Scientist: What is the target, and where does the binder sit?

Colleague: It is a DUF1491 family protein from Alphaproteobacteria. The binder, a nanobody, is modelled against a helix, a neighbouring strand and the loop joining them. All structures and binding effects here are computed, not measured.

Scientist: The target sequence is: MLEPRLKAELLVQALLRHAQAAARAAYVTRRGDAQSGAVLVKHVGPGFRCTVFQTAFADDGARRWLPMTGDLPVAEAEADAFVARQCRYDEDLWVVEIEAPEGWSPEAP

The starting nanobody, numbered sequentially rather than by an antibody scheme, is: QVQLQESGGGLVQAGGSLRLSCAASGRISKIISTGWYRQAPGKERELVATITSGGITNYADSVRGRFTIARDNAKNTVYLQMNSLNPEDTAVYYCNALIDGLPGERNGVYWGQGTQVTVSS

Predicted starting complex, target first:
């Protein structure tokens, strides 16, 4: 039996509240399914260098964020192309954009 | 589109008071929370005070007891009353708001352009 997962809308709300508290700009660029949608986070770093993260779950059920564009930032156009491809395949997908310093991730280091 | 506009900044003598305003306009469904932040030269932007739609407030330790955040729901405006100002309060003050937009407008954290507060000795 799989444990219930946090609703996507609640996860997105938590991301936005955390960004606000940390004095960052953040917004939802695509609304997905409130309950079951996957969430992509586009980090926009210095020089518009970007990383796109997606939620994943560890064997123990813990949420983690995977850098889907790789461990190093990419050009914003490449990140946007990746996001556009994912949105074409998944109509329930959420996209959140967060402007933050280099090295930032949704784990809030 | 959604816009936040700060006003009320200026030059004031130490010990004096100022009231800042943060007015929100545009296609807004709900303002979930509003915050005031400040950035002094050479420093990072820091939280000063927040207020939620339900009226819950929070203050940085450095301003507690001197600053009061309040909300006028009818005008979509949040105020920061700053009393007993000292030179260390000198900074650009910014507001932000976590906003649920009406259809066609993005949900997110929106920022104003900032207002200068200068406290002279």
């Amino acid at each position: 039996m799989l444990e219930p997962r946090l609703k996507a809308e609640l996860l997105v709300q938590a991301l936005l509240r955390h960004a606000q508290a940390a004095a960052r700009a953040a917004y939802v660029t695509r609304r997905g399914d409130a309950q079951s949608g996957a969430v992509l986070v586009k980090h926009v770093g210095p020089g518009f260098r970007c990383t796109v993260f997606q939620t994943a779950f560890a064997d123990d059920g813990a949420r983690r964020w995977l850098p889907m564009t790789g461990d190093l930032p990419v050009a914003e156009a490449e990140a946007d192309a990746f996001v556009a491809r994912q949105c074409r395949y998944d109509e329930d997908l959420w996209v959140v954009e967060i402007e933050a310093p280099e090295g930032w991730s949704p784990e809030a280091p | 589109q959604v816009q936040l506009q700060e006003s009320g900044g200026g030059l004031v003598q130490a010990g004096g008071s100022l009231r800042l305003s943060c007015a929100a306009s545009g296609r807004i469904s709900k303002i979930i929370s509003t915050g005031w932040y400040r950035q002094a030269p050479g420093k990072e932007r820091e939280l000063v005070a927040t207020i939620t739609s339900g009226g819950i407030t929070n203050y940085a330790d450095s301003v507690r007891g001197r600053f009061t955040i309040a909300r006028d729901n009818a005008k979509n405006t949040v105020y920061l009353q700053m009393n007993s100002l000292n030179p260390e309060d000198t900074a650009v003050y910014y507001c932000n708001a976590l906003i649920d937009g009406l259809p066609g407008e993005r949900n997110g954290v929106y920022w104003g352009q900032g207002t200068q507060v200068t406290v002279s000795s």

Each candidate builds on the best design so far, the incumbent. What's leucine in place of the binder's Gly35 likely to do to binding?

Colleague: Likely diminish it greatly. This CDR1 glycine only grazes target Gln20, and with leucine no reliable binding arrangement emerges. The added bulk may be hard to accommodate in this sequence, so glycine stays.

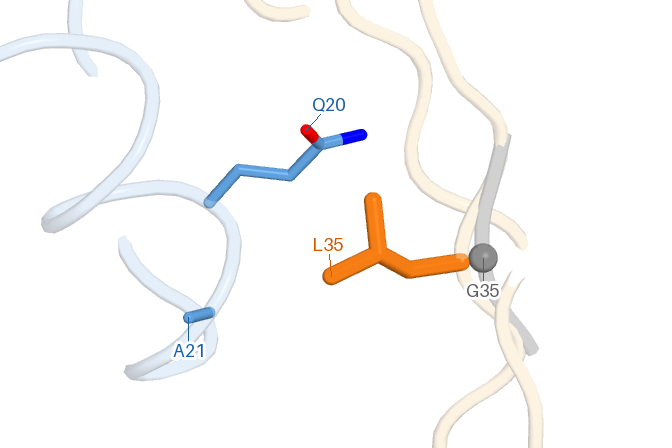
Leucine (orange) in place of Gly35 (gray), overlaid on the earlier pose, with target Gln20 and Ala21 (blue). Only one of the repeated predictions is pictured each time, with dashes for its possible hydrogen bonds; the text goes by what most predictions agree on, which may be fewer bonds.

Scientist: Put aspartate in place of Pro103 and leucine in place of Asn107. Which binds more tightly, candidate or incumbent?

Colleague: The candidate, by prediction, so both CDR3 changes carry forward. Position 107 keeps its backbone hydrogen bond and packing with target Val28, and leucine also reaches target Leu16, a natural hydrophobic partner. Neither residue at 103 makes lasting contact. Binder Asp100 gains a salt bridge to target Arg31, while binder Trp111 lets go of target Arg24 and Ala25. Neither change can take sole credit.

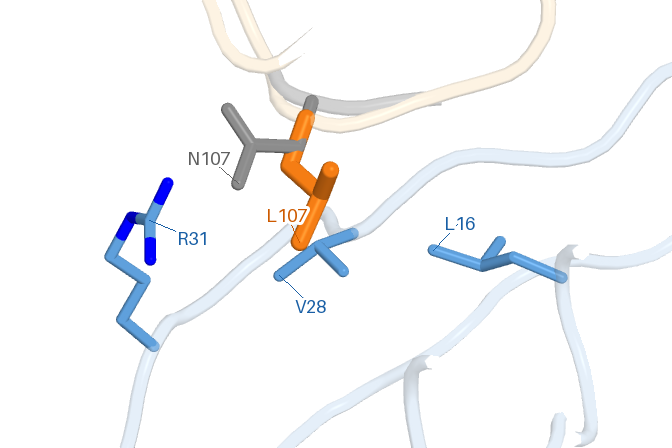
Leucine in place of Asn107, with target Leu16, Val28 and Arg31.

Scientist: Good or bad for binding: glutamate in place of Ser33, with isoleucine in place of Asp100?

Colleague: Very bad, in the prediction. Ser33 in CDR1 hydrogen-bonds to target Gln20, and Asp100 in CDR3 pairs with target Arg31. The candidate cannot be placed with confidence. Glutamate may be too long, and isoleucine cannot form a salt bridge, but their effects aren't separable.

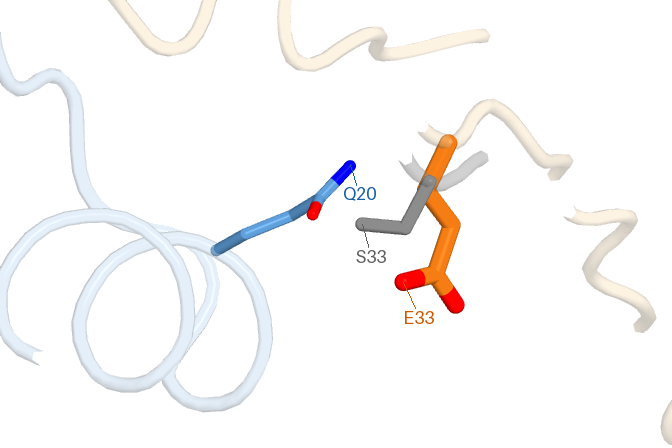
Glutamate in place of Ser33, with target Gln20.

Scientist: Is the candidate with isoleucine in place of Val109 worse at binding than the incumbent?

Colleague: No, it's predicted to be better, and it takes over. This CDR3 residue still lies against target Gln20 and bonds to the backbone of target Ala26, but now also packs against target Ala19 and Ala26. The extra carbon plausibly fills space between helix and strand. That apparently outweighs losing binder Arg45's contact with target Ala23 and binder Asn96's bond to the Gln20 backbone.

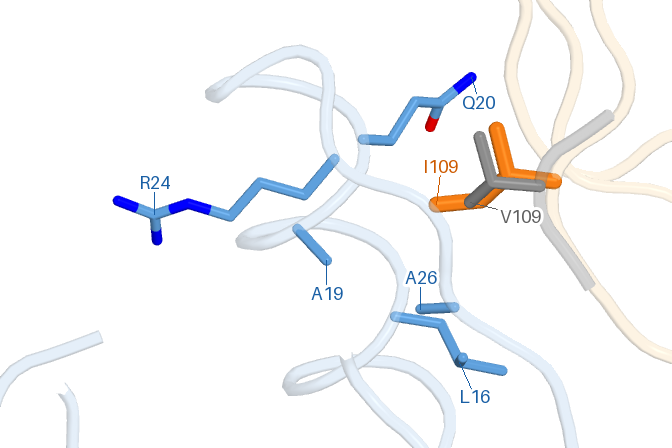
Isoleucine in place of Val109, with target Leu16, Ala19, Gln20, Arg24 and Ala26.

Scientist: What's threonine in place of Asn96 likely to do?

Colleague: Likely weaken binding sharply. At this CDR3 position, both residues touch and hydrogen-bond to target Gln20, and binder Tyr37 even gains a bond to the backbone of target Ala21. The contacts don't explain the drop.

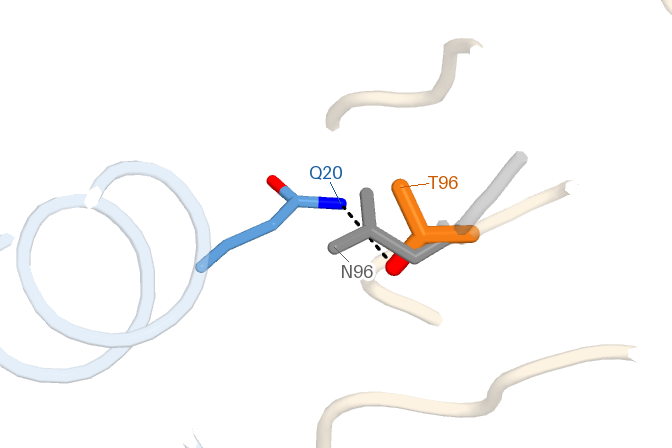
Threonine in place of Asn96, with target Gln20.

Scientist: Compare histidine in place of Leu107 with the incumbent: which holds the target more tightly?

Colleague: The incumbent is expected to. Histidine preserves the contacts with target Leu16 and Val28 and adds a hydrogen bond to target Arg31. Perhaps its polar ring suits that hydrophobic patch less well, and the new bond doesn't compensate.

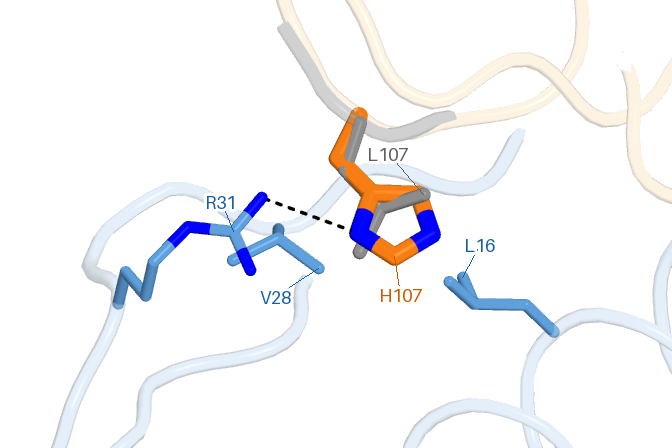
Histidine in place of Leu107, with target Leu16, Val28 and Arg31.

Scientist: Good or bad: tryptophan in place of Leu98?

Colleague: Bad for predicted binding. Either CDR3 side chain rests on target Leu16 and Arg17. Nearby binder residues gain some packing, but Ser33 loses its backbone hydrogen bond to target Gln20, and Ile109 loses target Ala19. The large ring may nudge its neighbours out of position.

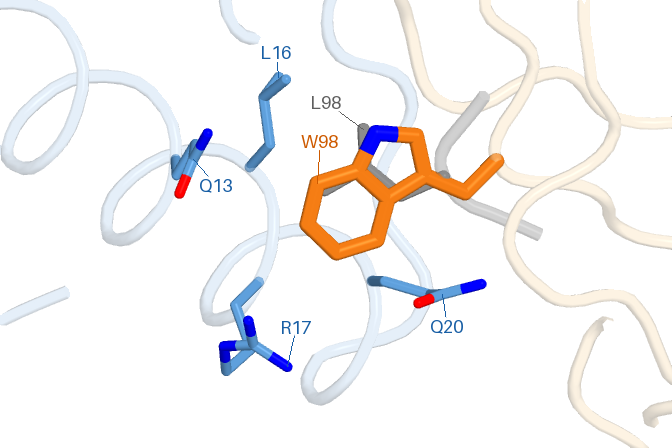
Tryptophan in place of Leu98, with target Gln13, Leu16, Arg17 and Gln20.

Scientist: Is binding worse with tyrosine in place of Leu107?

Colleague: No, it's computed to be better, and this becomes the incumbent. Tyrosine retains the packing against target Leu16 and Val28 and the backbone bond, while extending to target Arg31 and Trp94. Its broad aromatic ring probably covers more of this surface, and such rings sit well against arginine and tryptophan.

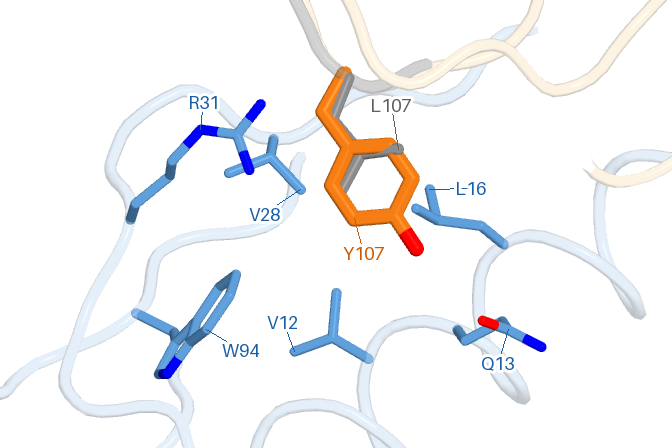
Tyrosine in place of Leu107, with target Val12, Gln13, Leu16, Val28, Arg31 and Trp94.

Scientist: What are alanine in place of Ser33 and isoleucine in place of Tyr107 likely to do together?

Colleague: Likely diminish binding. Alanine keeps the backbone bond to target Gln20 and adds contact with target Arg17. Isoleucine holds on to target Val28 and Arg31 but gives up Leu16 and Trp94. Reduced coverage is a plausible cause, though alanine may contribute.

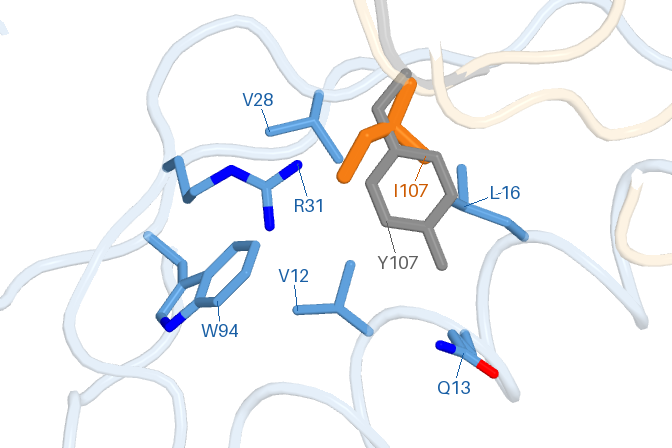
Isoleucine in place of Tyr107, with target Val12, Gln13, Leu16, Val28, Arg31 and Trp94.

Scientist: With leucine in place of Gly35 and serine in place of Ile56, which binds more tightly, candidate or incumbent?

Colleague: The candidate, as modelled, and both changes stay. Leucine packs against target Gln20, which glycine hardly reaches, and binder Tyr37 gains a hydrogen bond to the backbone of target Ala21. Position 56, in CDR2, has no persistent contact either way. Since the same leucine fares badly in the starting sequence, its effect seems to depend on Ser56, the changes adopted meanwhile, or both.

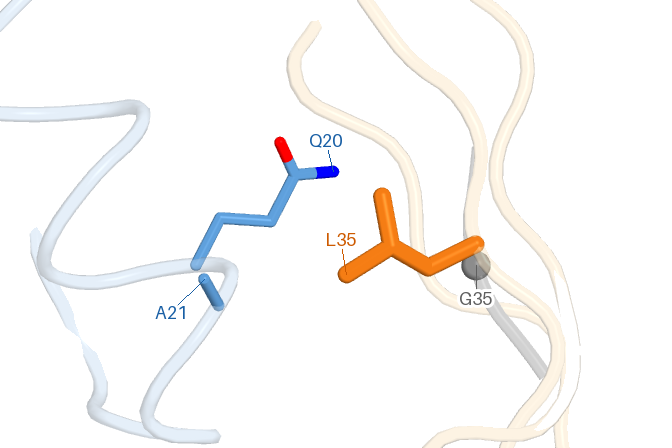
Leucine in place of Gly35, with target Gln20 and Ala21.

Scientist: Good or bad: methionine in place of Ile32, plus leucine in place of Tyr107?

Colleague: Bad, by a wide predicted margin. Ile32 in CDR1 sits against target Gln13, which methionine merely brushes. Leucine keeps target Leu16 and Val28 but loses Arg31 and Trp94. Thinner packing at both positions may account for it.

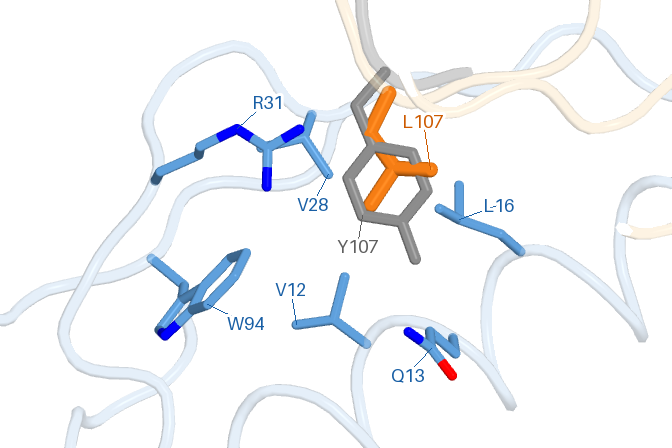
Leucine in place of Tyr107, with target Val12, Gln13, Leu16, Val28, Arg31 and Trp94.

Scientist: Is a candidate with valine in place of Ala97 and lysine in place of Tyr107 worse than the incumbent?

Colleague: Yes, its modelled binding is far worse. Position 97 in CDR3 scarcely meets target Gln20 before or after. Lysine loses target Arg31 and Trp94, and its positive charge may be unwelcome near that arginine. Binder Asn96 gains a backbone bond to Gln20, but binder Asp100 now lies near target Glu9, a potentially repulsive pairing. Either change could be responsible.

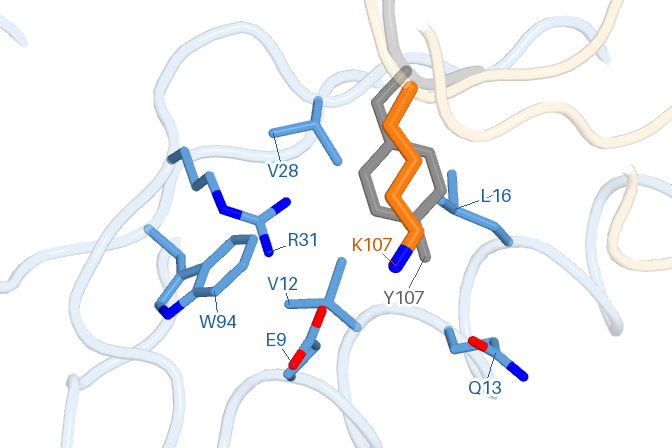
Lysine in place of Tyr107, with target Glu9, Val12, Gln13, Leu16, Val28, Arg31 and Trp94.

Scientist: What's asparagine in place of Tyr107 likely to do?

Colleague: Likely reduce binding severely. No dependable pose remains. A small polar amide presumably cannot replace the ring across target Leu16, Val28, Arg31 and Trp94. Yet the starting design docks with asparagine here, so the surrounding sequence seems to matter too.

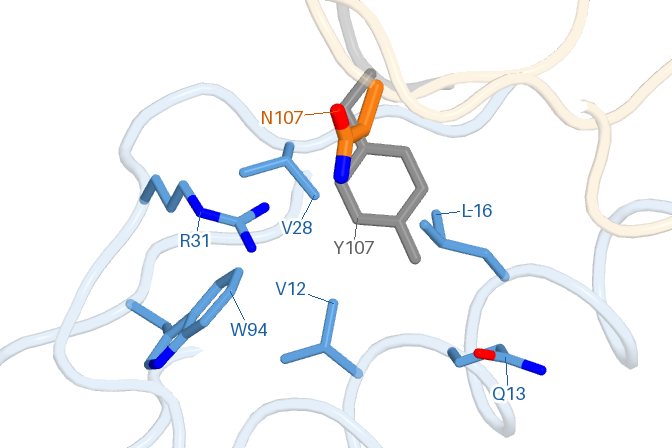
Asparagine in place of Tyr107, with target Val12, Gln13, Leu16, Val28, Arg31 and Trp94.

Scientist: Compare the incumbent with a candidate carrying glutamate in place of Ile32 and valine in place of Ile109. Which binds more tightly?

Colleague: The incumbent is predicted to, by far. Glutamate still touches target Gln13 and adds a hydrogen bond to it. But valine gives up packing against target Ala19 and Ala26, and binder Tyr107 loses target Arg31 and Trp94. Together the changes seem to cost more in fit than the bond returns.

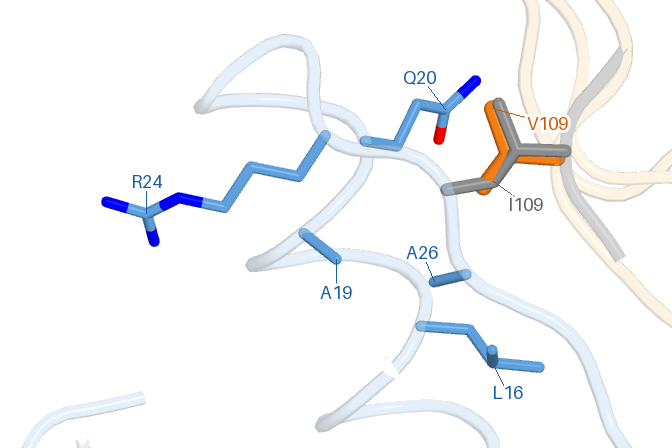
Valine in place of Ile109, with target Leu16, Ala19, Gln20, Arg24 and Ala26.

Scientist: Good or bad for binding: isoleucine in place of Asn96?

Colleague: Very bad, as computed. Asparagine's side chain hydrogen-bonds to target Gln20, whereas isoleucine can do so only through its backbone. The binder shifts, with Ile96 touching target Ala23 and binder Tyr37 losing its packing there. Given threonine's result too, asparagine's particular shape and amide may be what matter.

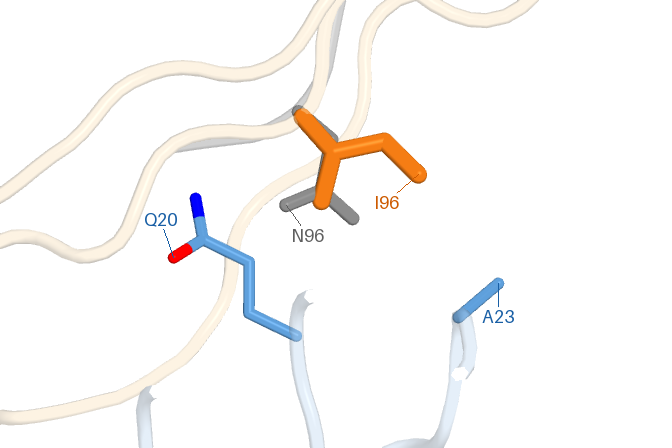
Isoleucine in place of Asn96, with target Gln20 and Ala23.

Scientist: Is binding worse with tyrosine in place of Asp100 and methionine in place of Gly108?

Colleague: Yes, it's expected to be much worse, and no trustworthy complex emerges. Tyrosine removes the charge that pairs with target Arg31. Gly108 in CDR3 only skims target Ala26 and Tyr27, but its neighbours both bond to that strand's backbone, and methionine might disturb them. Either explanation is possible.

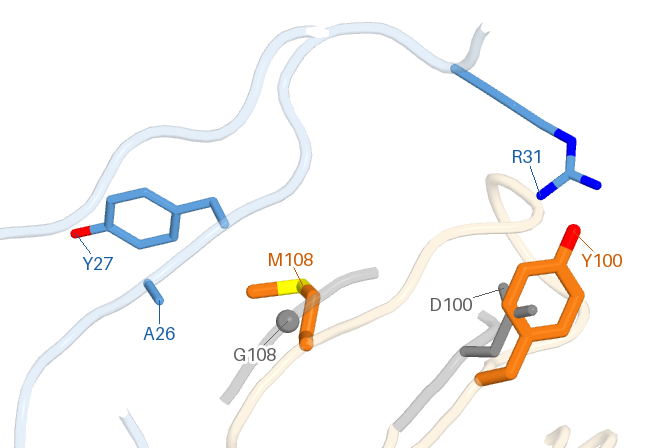
Methionine in place of Gly108 and tyrosine in place of Asp100, with target Ala26, Tyr27 and Arg31.

Scientist: What's glycine in place of Ser33 likely to do?

Colleague: Likely diminish binding a great deal. The backbone bond to target Gln20 survives, but the hydroxyl's bond disappears, and binder Tyr107 loses target Trp94. Serine may help hold CDR1 in position, where glycine leaves it more flexible.

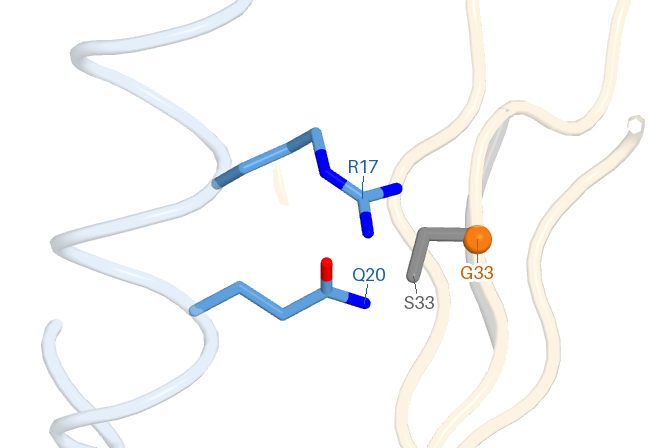
Glycine in place of Ser33, with target Arg17 and Gln20.

Scientist: Which design comes out best overall?

Colleague: The one carrying Leu35, Ser56, Asp103, Tyr107 and Ile109. It is predicted to bind far better than the start, with a confidently modelled interface.

Its sequence is: QVQLQESGGGLVQAGGSLRLSCAASGRISKIISTLWYRQAPGKERELVATITSGGSTNYADSVRGRFTIARDNAKNTVYLQMNSLNPEDTAVYYCNALIDGLDGERYGIYWGQGTQVTVSS

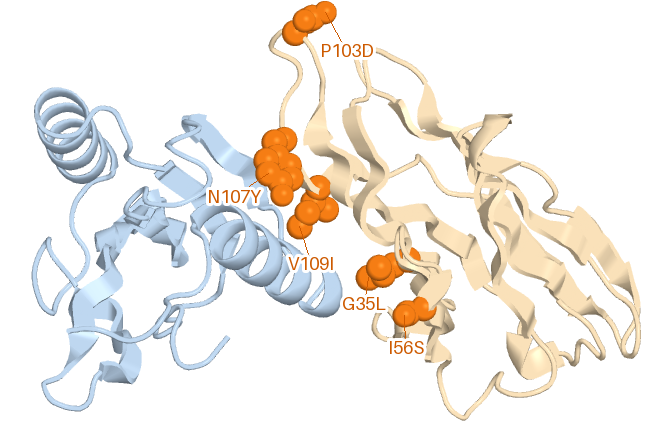
The whole final complex, with the target pale blue, the binder pale orange and side chains that differ from the start as orange spheres.

Scientist: So what does this target want from a binder?

Colleague: The predictions favor a CDR3 that pairs backbones with target Ala26 and Val28 while covering the adjacent surface. That means tyrosine at binder position 107, spanning target Leu16, Val28, Arg31 and Trp94, and isoleucine at 109, reaching target Ala19. Leucine is preferred to tryptophan at 98, and Asp100 complements target Arg31, although its contribution is never isolated.

Around target Gln20, they favor small hydrogen-bonding side chains, binder Ser33 and Asn96, with Leu35 packing alongside in a suitable background. Binder Ile32 meets target Gln13, Arg106 meets target Tyr27, and framework Tyr37 and Trp111 rest on target Ala23. Ser56 and Asp103 have no demonstrated role of their own.

The predictions argue against replacing Ser33 or Asn96, shrinking the side chain at 107 or 109, and trading well-fitted hydrophobic packing for an extra hydrogen bond.